A protein surface made of loops, a short strand and a helix poses a mixed chemical problem: a binder must cover its nonpolar groups while replacing the hydrogen bonds that its polar groups make with water. Here that surface belongs to an SCP domain-containing protein from Actinomycetes. All structures and binding changes below are computational predictions, not observations.

Target sequence: MQPSPTSPPPPAPAGSTSSTARVVQLVNAARAKAGCRPVSVNSALTGAAQAHSADMARNNYFSHTSLDGRTAMQRMRAAGFTGSLMGENIAAGQTTADSVMSAWMKSSGHRANILNCGYRFIGVGHATGGSYGHYWTQDFGG

Starting 65-residue minibinder: MVELKEDEIPKFLRKIKGRYKKVKVEKDGDEYVFYLYDKYGNEAILKPNKLTDEEKREIERLLRR

Predicted complex (target, then binder):
């Protein structure tokens, strides 16, 4: 288990639990600047996001649609999320939480998910492996 | 940021099995970031690692056109 996020540079390698916690911190900082309430970490969304990142890394693909044909919404439902509002951001190749968050915020569709004040929940996944080294998933729910 | 037509997408990106129909690229410092769009309009961001010098030259030519 990673220690509580009390500083940005944990001793664990990139892709650890502390990296995903850093993504949540950065999401909530951006949301505060935009006037949205913070999102809370949700265990179903976290499970879905982590599984998707791991699946992409293990099976060396990069898509919102998993190899079994499921969409992000279907994965979140299968993990137990029951809200009606859902969204997903993905990225591959960035090695740190700050790098991936910066890239998402520069992309209009990804930024729109992060700054959607209707979302109440988040789950973040990060896996290493595959051709691009690092695979990130943000799942949002509301 | 430069939008690439389908016949301009570099061969090394085709390893993701043609899942993306529109690609935009930008240079961010010394690195290249690709914004990928599937046929449903979903977005993804890719920062390739371990690019060869030839691949970098190809991207640079596309960025300048």
């Amino acid at each position: 288990m990673q220690p509580s996020p009390t500083s940005p540079p944990p001793p664990a390698p990139a892709g650890s639990t502390s990296s995903t916690a850093r993504v949540v911190q950065l999401v909530n900082a951006a949301r505060a600047k935009a006037g949205c309430r913070p999102v809370s970490v949700n265990s179903a969304l976290t499970g879905a996001a982590q599984a998707h990142s791991a699946d992409m890394a293990r099976n060396n693909y990069f898509s919102h649609t998993s190899l079994d044909g499921r969409t992000a919404m279907q994965r979140m439902r299968a993990a137990g999320f029951t809200g009606s509002l859902m969204g997903e951001n993905i990225a591959a190749g960035q090695t740190t939480a700050d790098s991936v968050m910066s890239a998402w915020m520069k992309s209009s569709g990804h930024r729109a998910n992060i700054l959607n004040c209707g979302y109440r929940f988040i789950g973040v996944g990060h896996a290493t492996g595959g051709s691009y080294g690092h695979y990130w998933t943000q799942d949002f729910g509301g | 940021m430069v939008e690439l037509k389908e016949d301009e997408i570099p061969k090394f990106l085709r390893k993701i099995k043609g899942r993306y129909k529109k690609v935009k690229v930008e240079k961010d410092g010394d690195e290249y970031v690709f914004y990928l769009y599937d046929k449903y309009g979903n977005e993804a961001i890719l920062k390739p690692n371990k690019l060869t010098d030839e691949e970098k030259r190809e991207i640079e030519r596309l960025l300048r056109r």

The binder's third strand pairs with the target strand at I90 and A92. The first mutant, K47T, changes a lysine that bonds backbone to backbone with target A92 and rests against Q94. It yields a binder predicted to grip far less firmly than the start. No reliable pose emerges, so contacts cannot explain the loss.

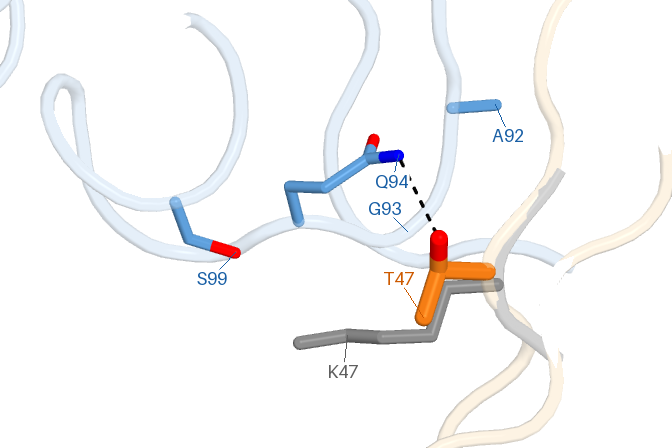
K47T near target A92, Q94 and S99, with the old side chain gray, the new one orange and target residues blue. Each close-up shows one of several predicted models, with close polar atoms joined by dashes; only those that persist from model to model count as bonds in the text.

E43N replaces a glutamate whose backbone hydrogen-bonds to target H64 and H110, and whose side chain bonds to S107 and the G109 backbone. With it in place, predicted binding is much weaker than for the start, and the pose is uncertain. Asparagine, shorter and neutral, probably cannot keep those side-chain bonds.

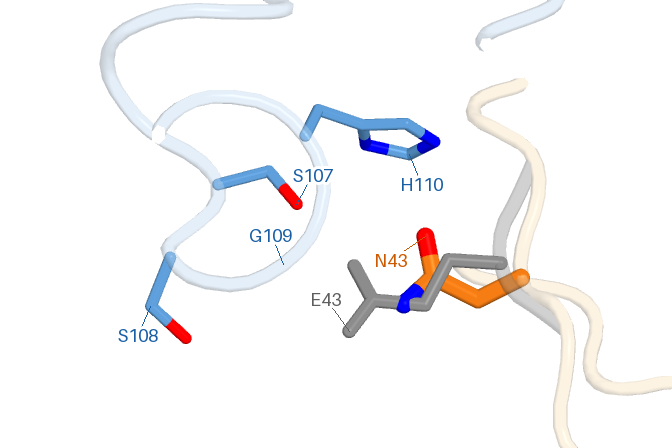
E43N beside target S107, G109 and H110.

Y20H alters a loop tyrosine that hydrogen-bonds to the backbone of target F62. Once it is made, the binder is predicted to bind more tightly, becoming the best design so far. The histidine only grazes F62, and binder R19 leaves target S63. However, binder K17 now meets target L67 and binder K47 bonds to target S99, so the benefit may be indirect.

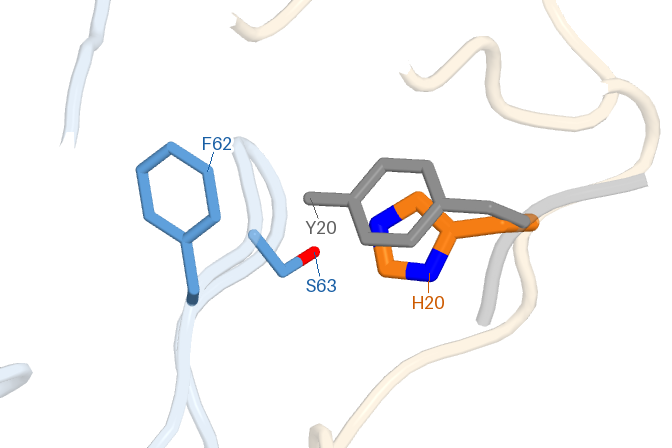
Y20H beside target F62 and S63.

The next mutant pairs E43Q, at the glutamate facing the target helix, with N49D, at a loop asparagine bonded to the backbone of target G93. Its modelled grip is far less firm than that of the best design so far, with no dependable pose. Either removing one negative charge or adding another could be responsible.

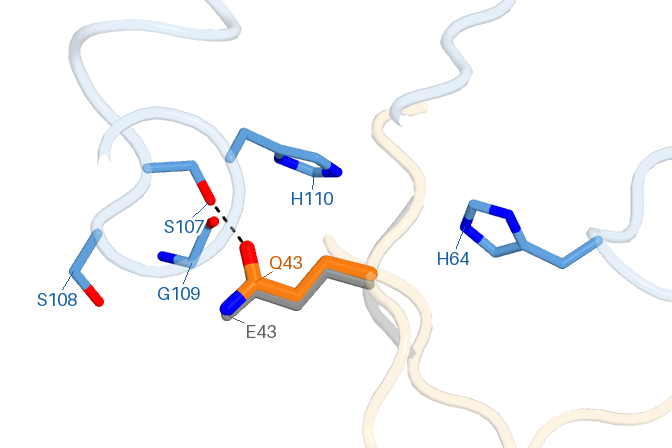
E43Q among target H64, S107, G109 and H110.

L46S changes a third-strand leucine lying against target A92 and Y132. With serine there, computed binding is much weaker, and no clear pose forms. A small polar side chain likely leaves this nonpolar patch uncovered.

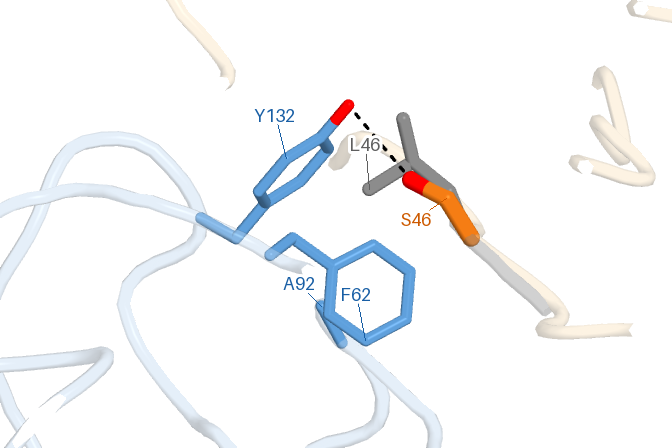
L46S facing target F62, A92 and Y132.

K17F swaps a loop lysine that touches target Y61 and L67. After the swap, the binder is expected to bind about as before. Phenylalanine finds no lasting partner, suggesting that the lysine's contacts matter little. The edit is not kept.

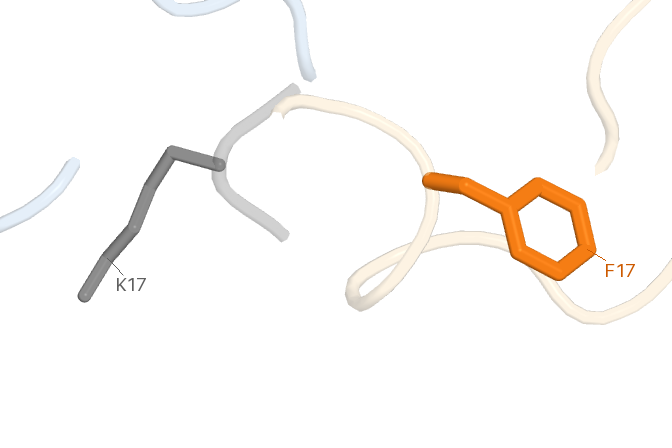
K17F, with the old binder laid onto the new pose and no target residue close enough to draw.

E43V returns to the glutamate bonded to target S107, G109 and H110. It yields a binder predicted to grip far less firmly than the best design so far. Valine keeps the backbone bonds to target H64 and H110 and still leans on H110, but the side-chain hydrogen bonds vanish, as does the bond from binder K47 to target S99. The glutamate's polar tip therefore seems to supply something that backbone bonding and packing cannot.

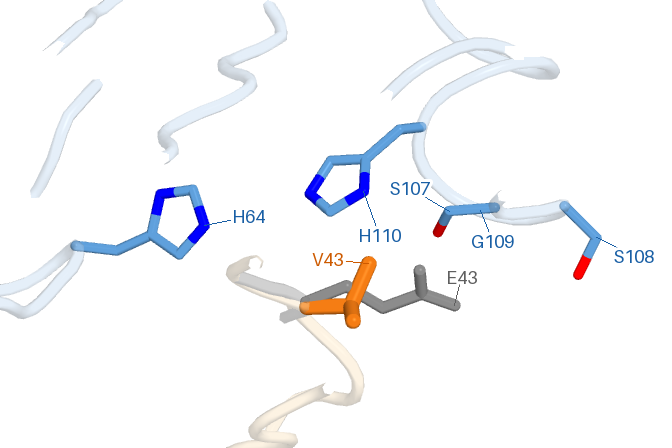
E43V among target H64, S107, G109 and H110.

K17L, at the lysine touching target Y61 and L67, comes with A44D, at an alanine tucked against target F62 and I90. With both in place, predicted binding is much weaker, and the pose is unresolved. Burying a carboxylate against nonpolar side chains is a plausible cause, though neither edit is tested alone.

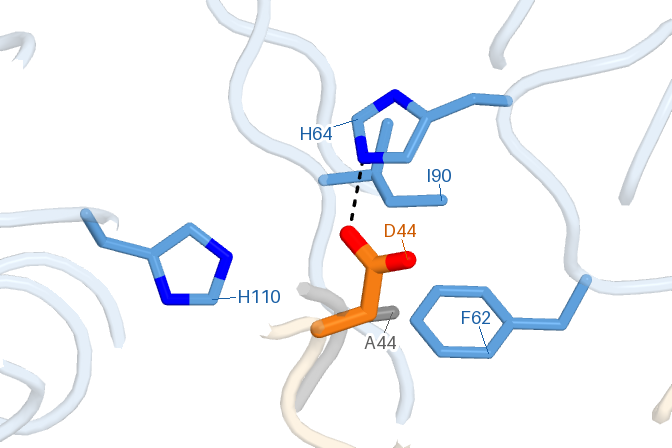
A44D near target F62, H64, I90 and H110.

E43D shortens the helix-facing glutamate, while I45F enlarges an isoleucine that pairs with the target backbone at I90 and A92 and nestles against A103, W104 and H110. Once both are made, the binder is modelled to bind far more loosely, without a settled pose. Lost reach, added bulk or both may be at fault.

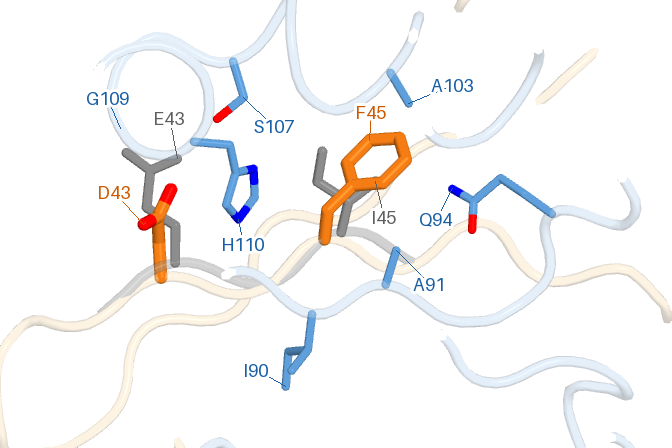
I45F and E43D near target I90, A103, S107 and H110.

I45W alone puts the largest side chain at that site between target strand and helix. It yields a far less firm predicted grip and no trustworthy pose. The rigid indole probably does not fit.

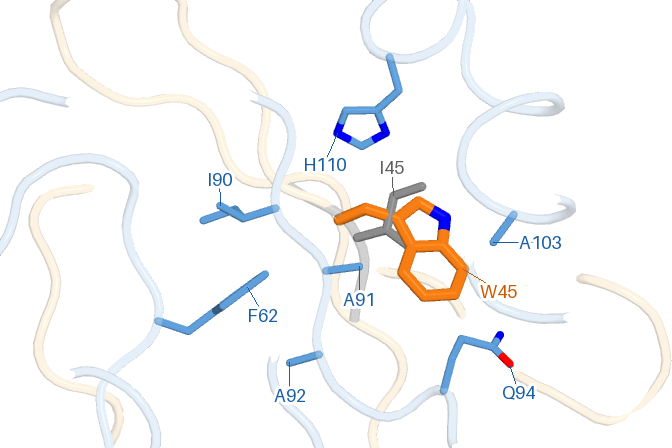
I45W near target I90, A92, A103 and H110.

I45E gives the same nonpolar contact position a charge. With it in place, computed binding is weaker than for the best design so far. Glutamate preserves the strand pairing, touches target A103 and bonds to H110, but loses W104. Elsewhere, contacts with target L67, S107 and G109 disappear. The new hydrogen bond apparently cannot repay the lost packing and the cost of stripping water from a carboxylate.

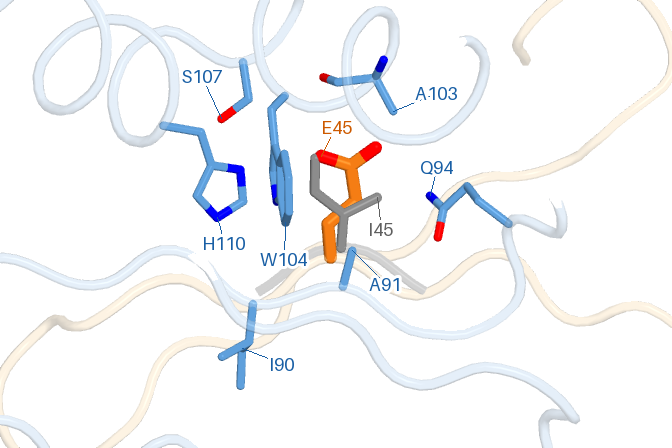
I45E near target I90, A103, W104 and H110.

I45M trades that branched isoleucine for a flexible nonpolar chain. Once it is made, the binder is predicted to bind much as before. Methionine keeps the pairing and the contacts with target A103 and W104, and touches A91 instead of H110, while contacts elsewhere with target L67 and S99 lapse. The pocket seems to accept medium-sized hydrophobic groups. Isoleucine stays.

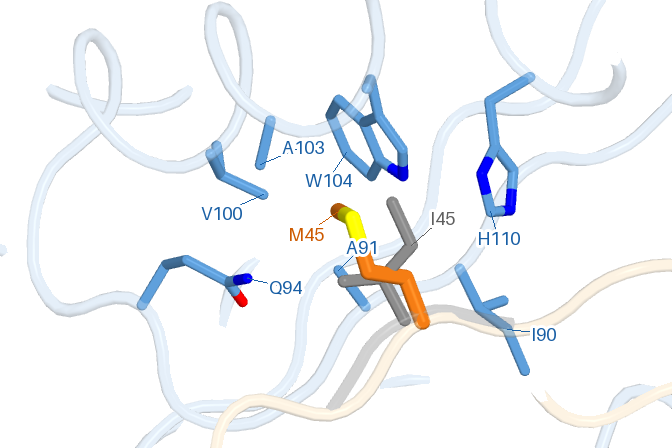
I45M near target A91, A103, W104 and H110.

D28L replaces a first-strand aspartate that forms a salt bridge with target K106, and A44K replaces the alanine against target F62 and I90. Together they yield a far less firm computed grip, with no reliable pose. Losing the ion pair and crowding a charge into the alanine's space are both credible reasons.

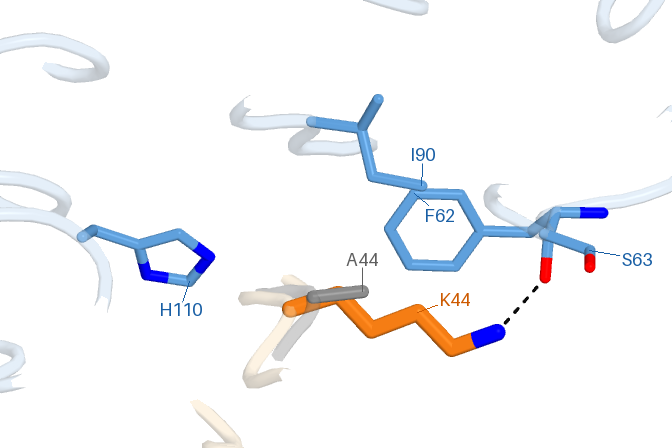
A44K near target F62, S63, I90 and H110.

L13M changes a loop leucine that grazes target Y132, and K47T changes the lysine now contacting target A92, Q94 and S99. With both in place, predicted binding is stronger than for the best design so far, and they are carried forward with Y20H. Methionine still only brushes Y132. Threonine keeps the A92 backbone bond and adds a hydrogen bond to Q94, while binder K17 leaves target L67. The new bond may help, but K47T alone fares badly in the starting design, so its effect appears to depend on L13M, Y20H or both.

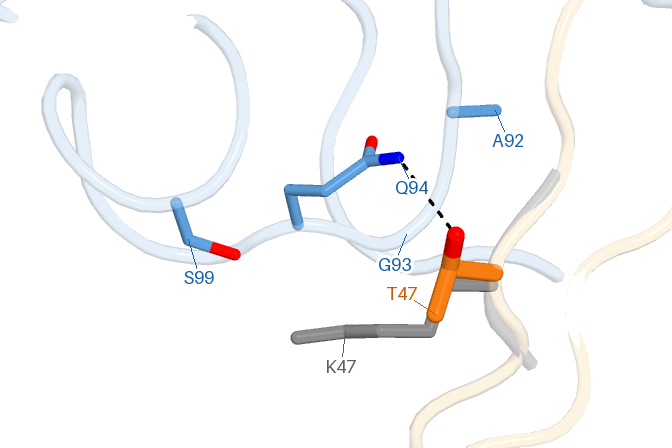
K47T beside target A92, Q94 and S99.

G18F alters a loop glycine with no steady target partner, and N42R alters a third-strand asparagine resting on target H64. Once these are made, the binder is expected to bind far more loosely. Arginine keeps H64 and bonds to target T65, phenylalanine skims target F62 and S63, and the backbone of binder F12 loses its bond to target Y132. Replacing glycine may distort the loop, but the edits cannot be separated.

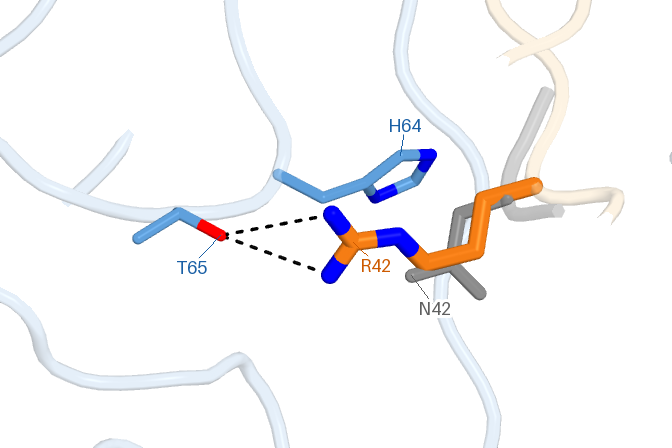
N42R beside target H64 and T65.

K15G removes a loop side chain that scarcely reaches target N60. It yields a binder predicted to grip more firmly than the best design so far, and is kept. The glycine bonds backbone to backbone with target F62. Binder H20 also bonds to the F62 backbone, binder R19 meets target Y61, and the backbone bond to target Y132 passes from binder F12 to R14. Glycine's conformational freedom probably lets the loop settle closer.

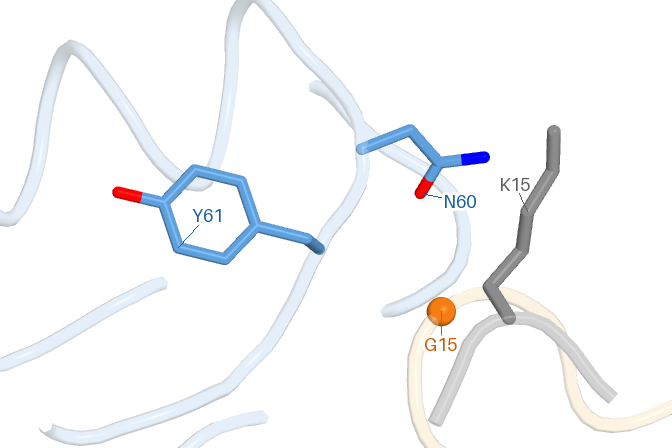
K15G beside target N60 and Y61.

D38N neutralizes a second-strand aspartate in only faint contact with target H64. With it in place, modelled binding is much weaker, and the pose is undefined. So slight a contact does not explain the drop.

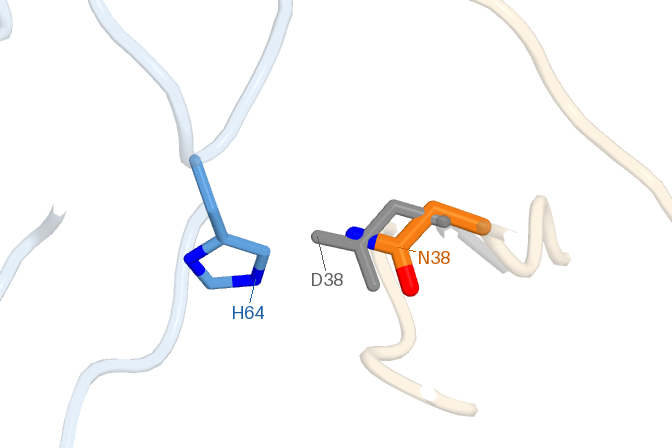
D38N near target H64.

R14L changes the arginine whose backbone bonds to target Y132, and E43K reverses the charge beside target S107, G109 and H110. With this pair, the binder is predicted to bind far more loosely, and no convincing pose appears. Losing the glutamate would fit the earlier results, although R14L may contribute.

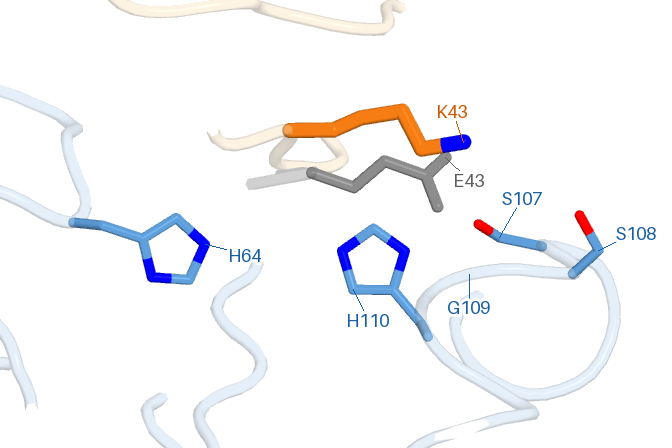
E43K among target H64, S107, G109 and H110.

The best design overall carries L13M, K15G, Y20H and K47T. It has a confidently modelled interface and is predicted to bind far more tightly than the start.

Final sequence: MVELKEDEIPKFMRGIKGRHKKVKVEKDGDEYVFYLYDKYGNEAILTPNKLTDEEKREIERLLRR

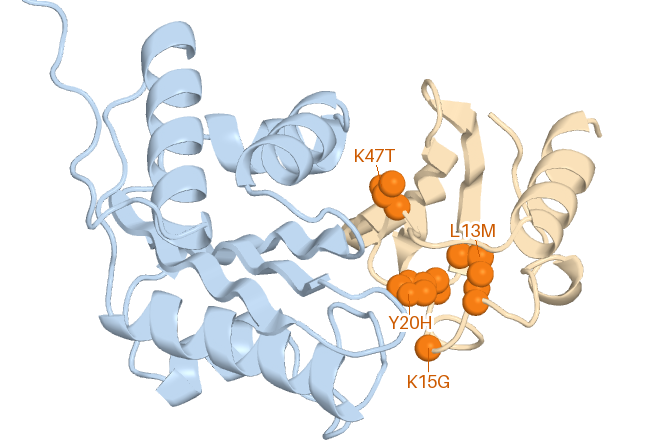
The final complex, with the target pale blue, the binder pale orange and side chains that differ from the start as orange spheres.

For this target, the predictions favor a binder strand that pairs with target I90 and A92, with binder positions 43 to 47 carrying the interface. Position 43 prefers glutamate, which reaches target S107 and G109. Position 45 needs a medium-sized nonpolar side chain, isoleucine or methionine, against target A103 and W104, and position 46 suits leucine against target A92 and Y132. Alanine is the safest choice at 44, though charged replacements are tested only alongside other edits. Threonine at 47 can bond to target Q94, but is favored only in the company of L13M and Y20H.

Beside the strand, the predictions favor glycine at binder position 15 and histidine at 20, in a loop that bonds to the backbone of target F62. They argue against replacing binder E43 or D38, putting a large aromatic ring or a negative charge at 45, and making 46 small and polar.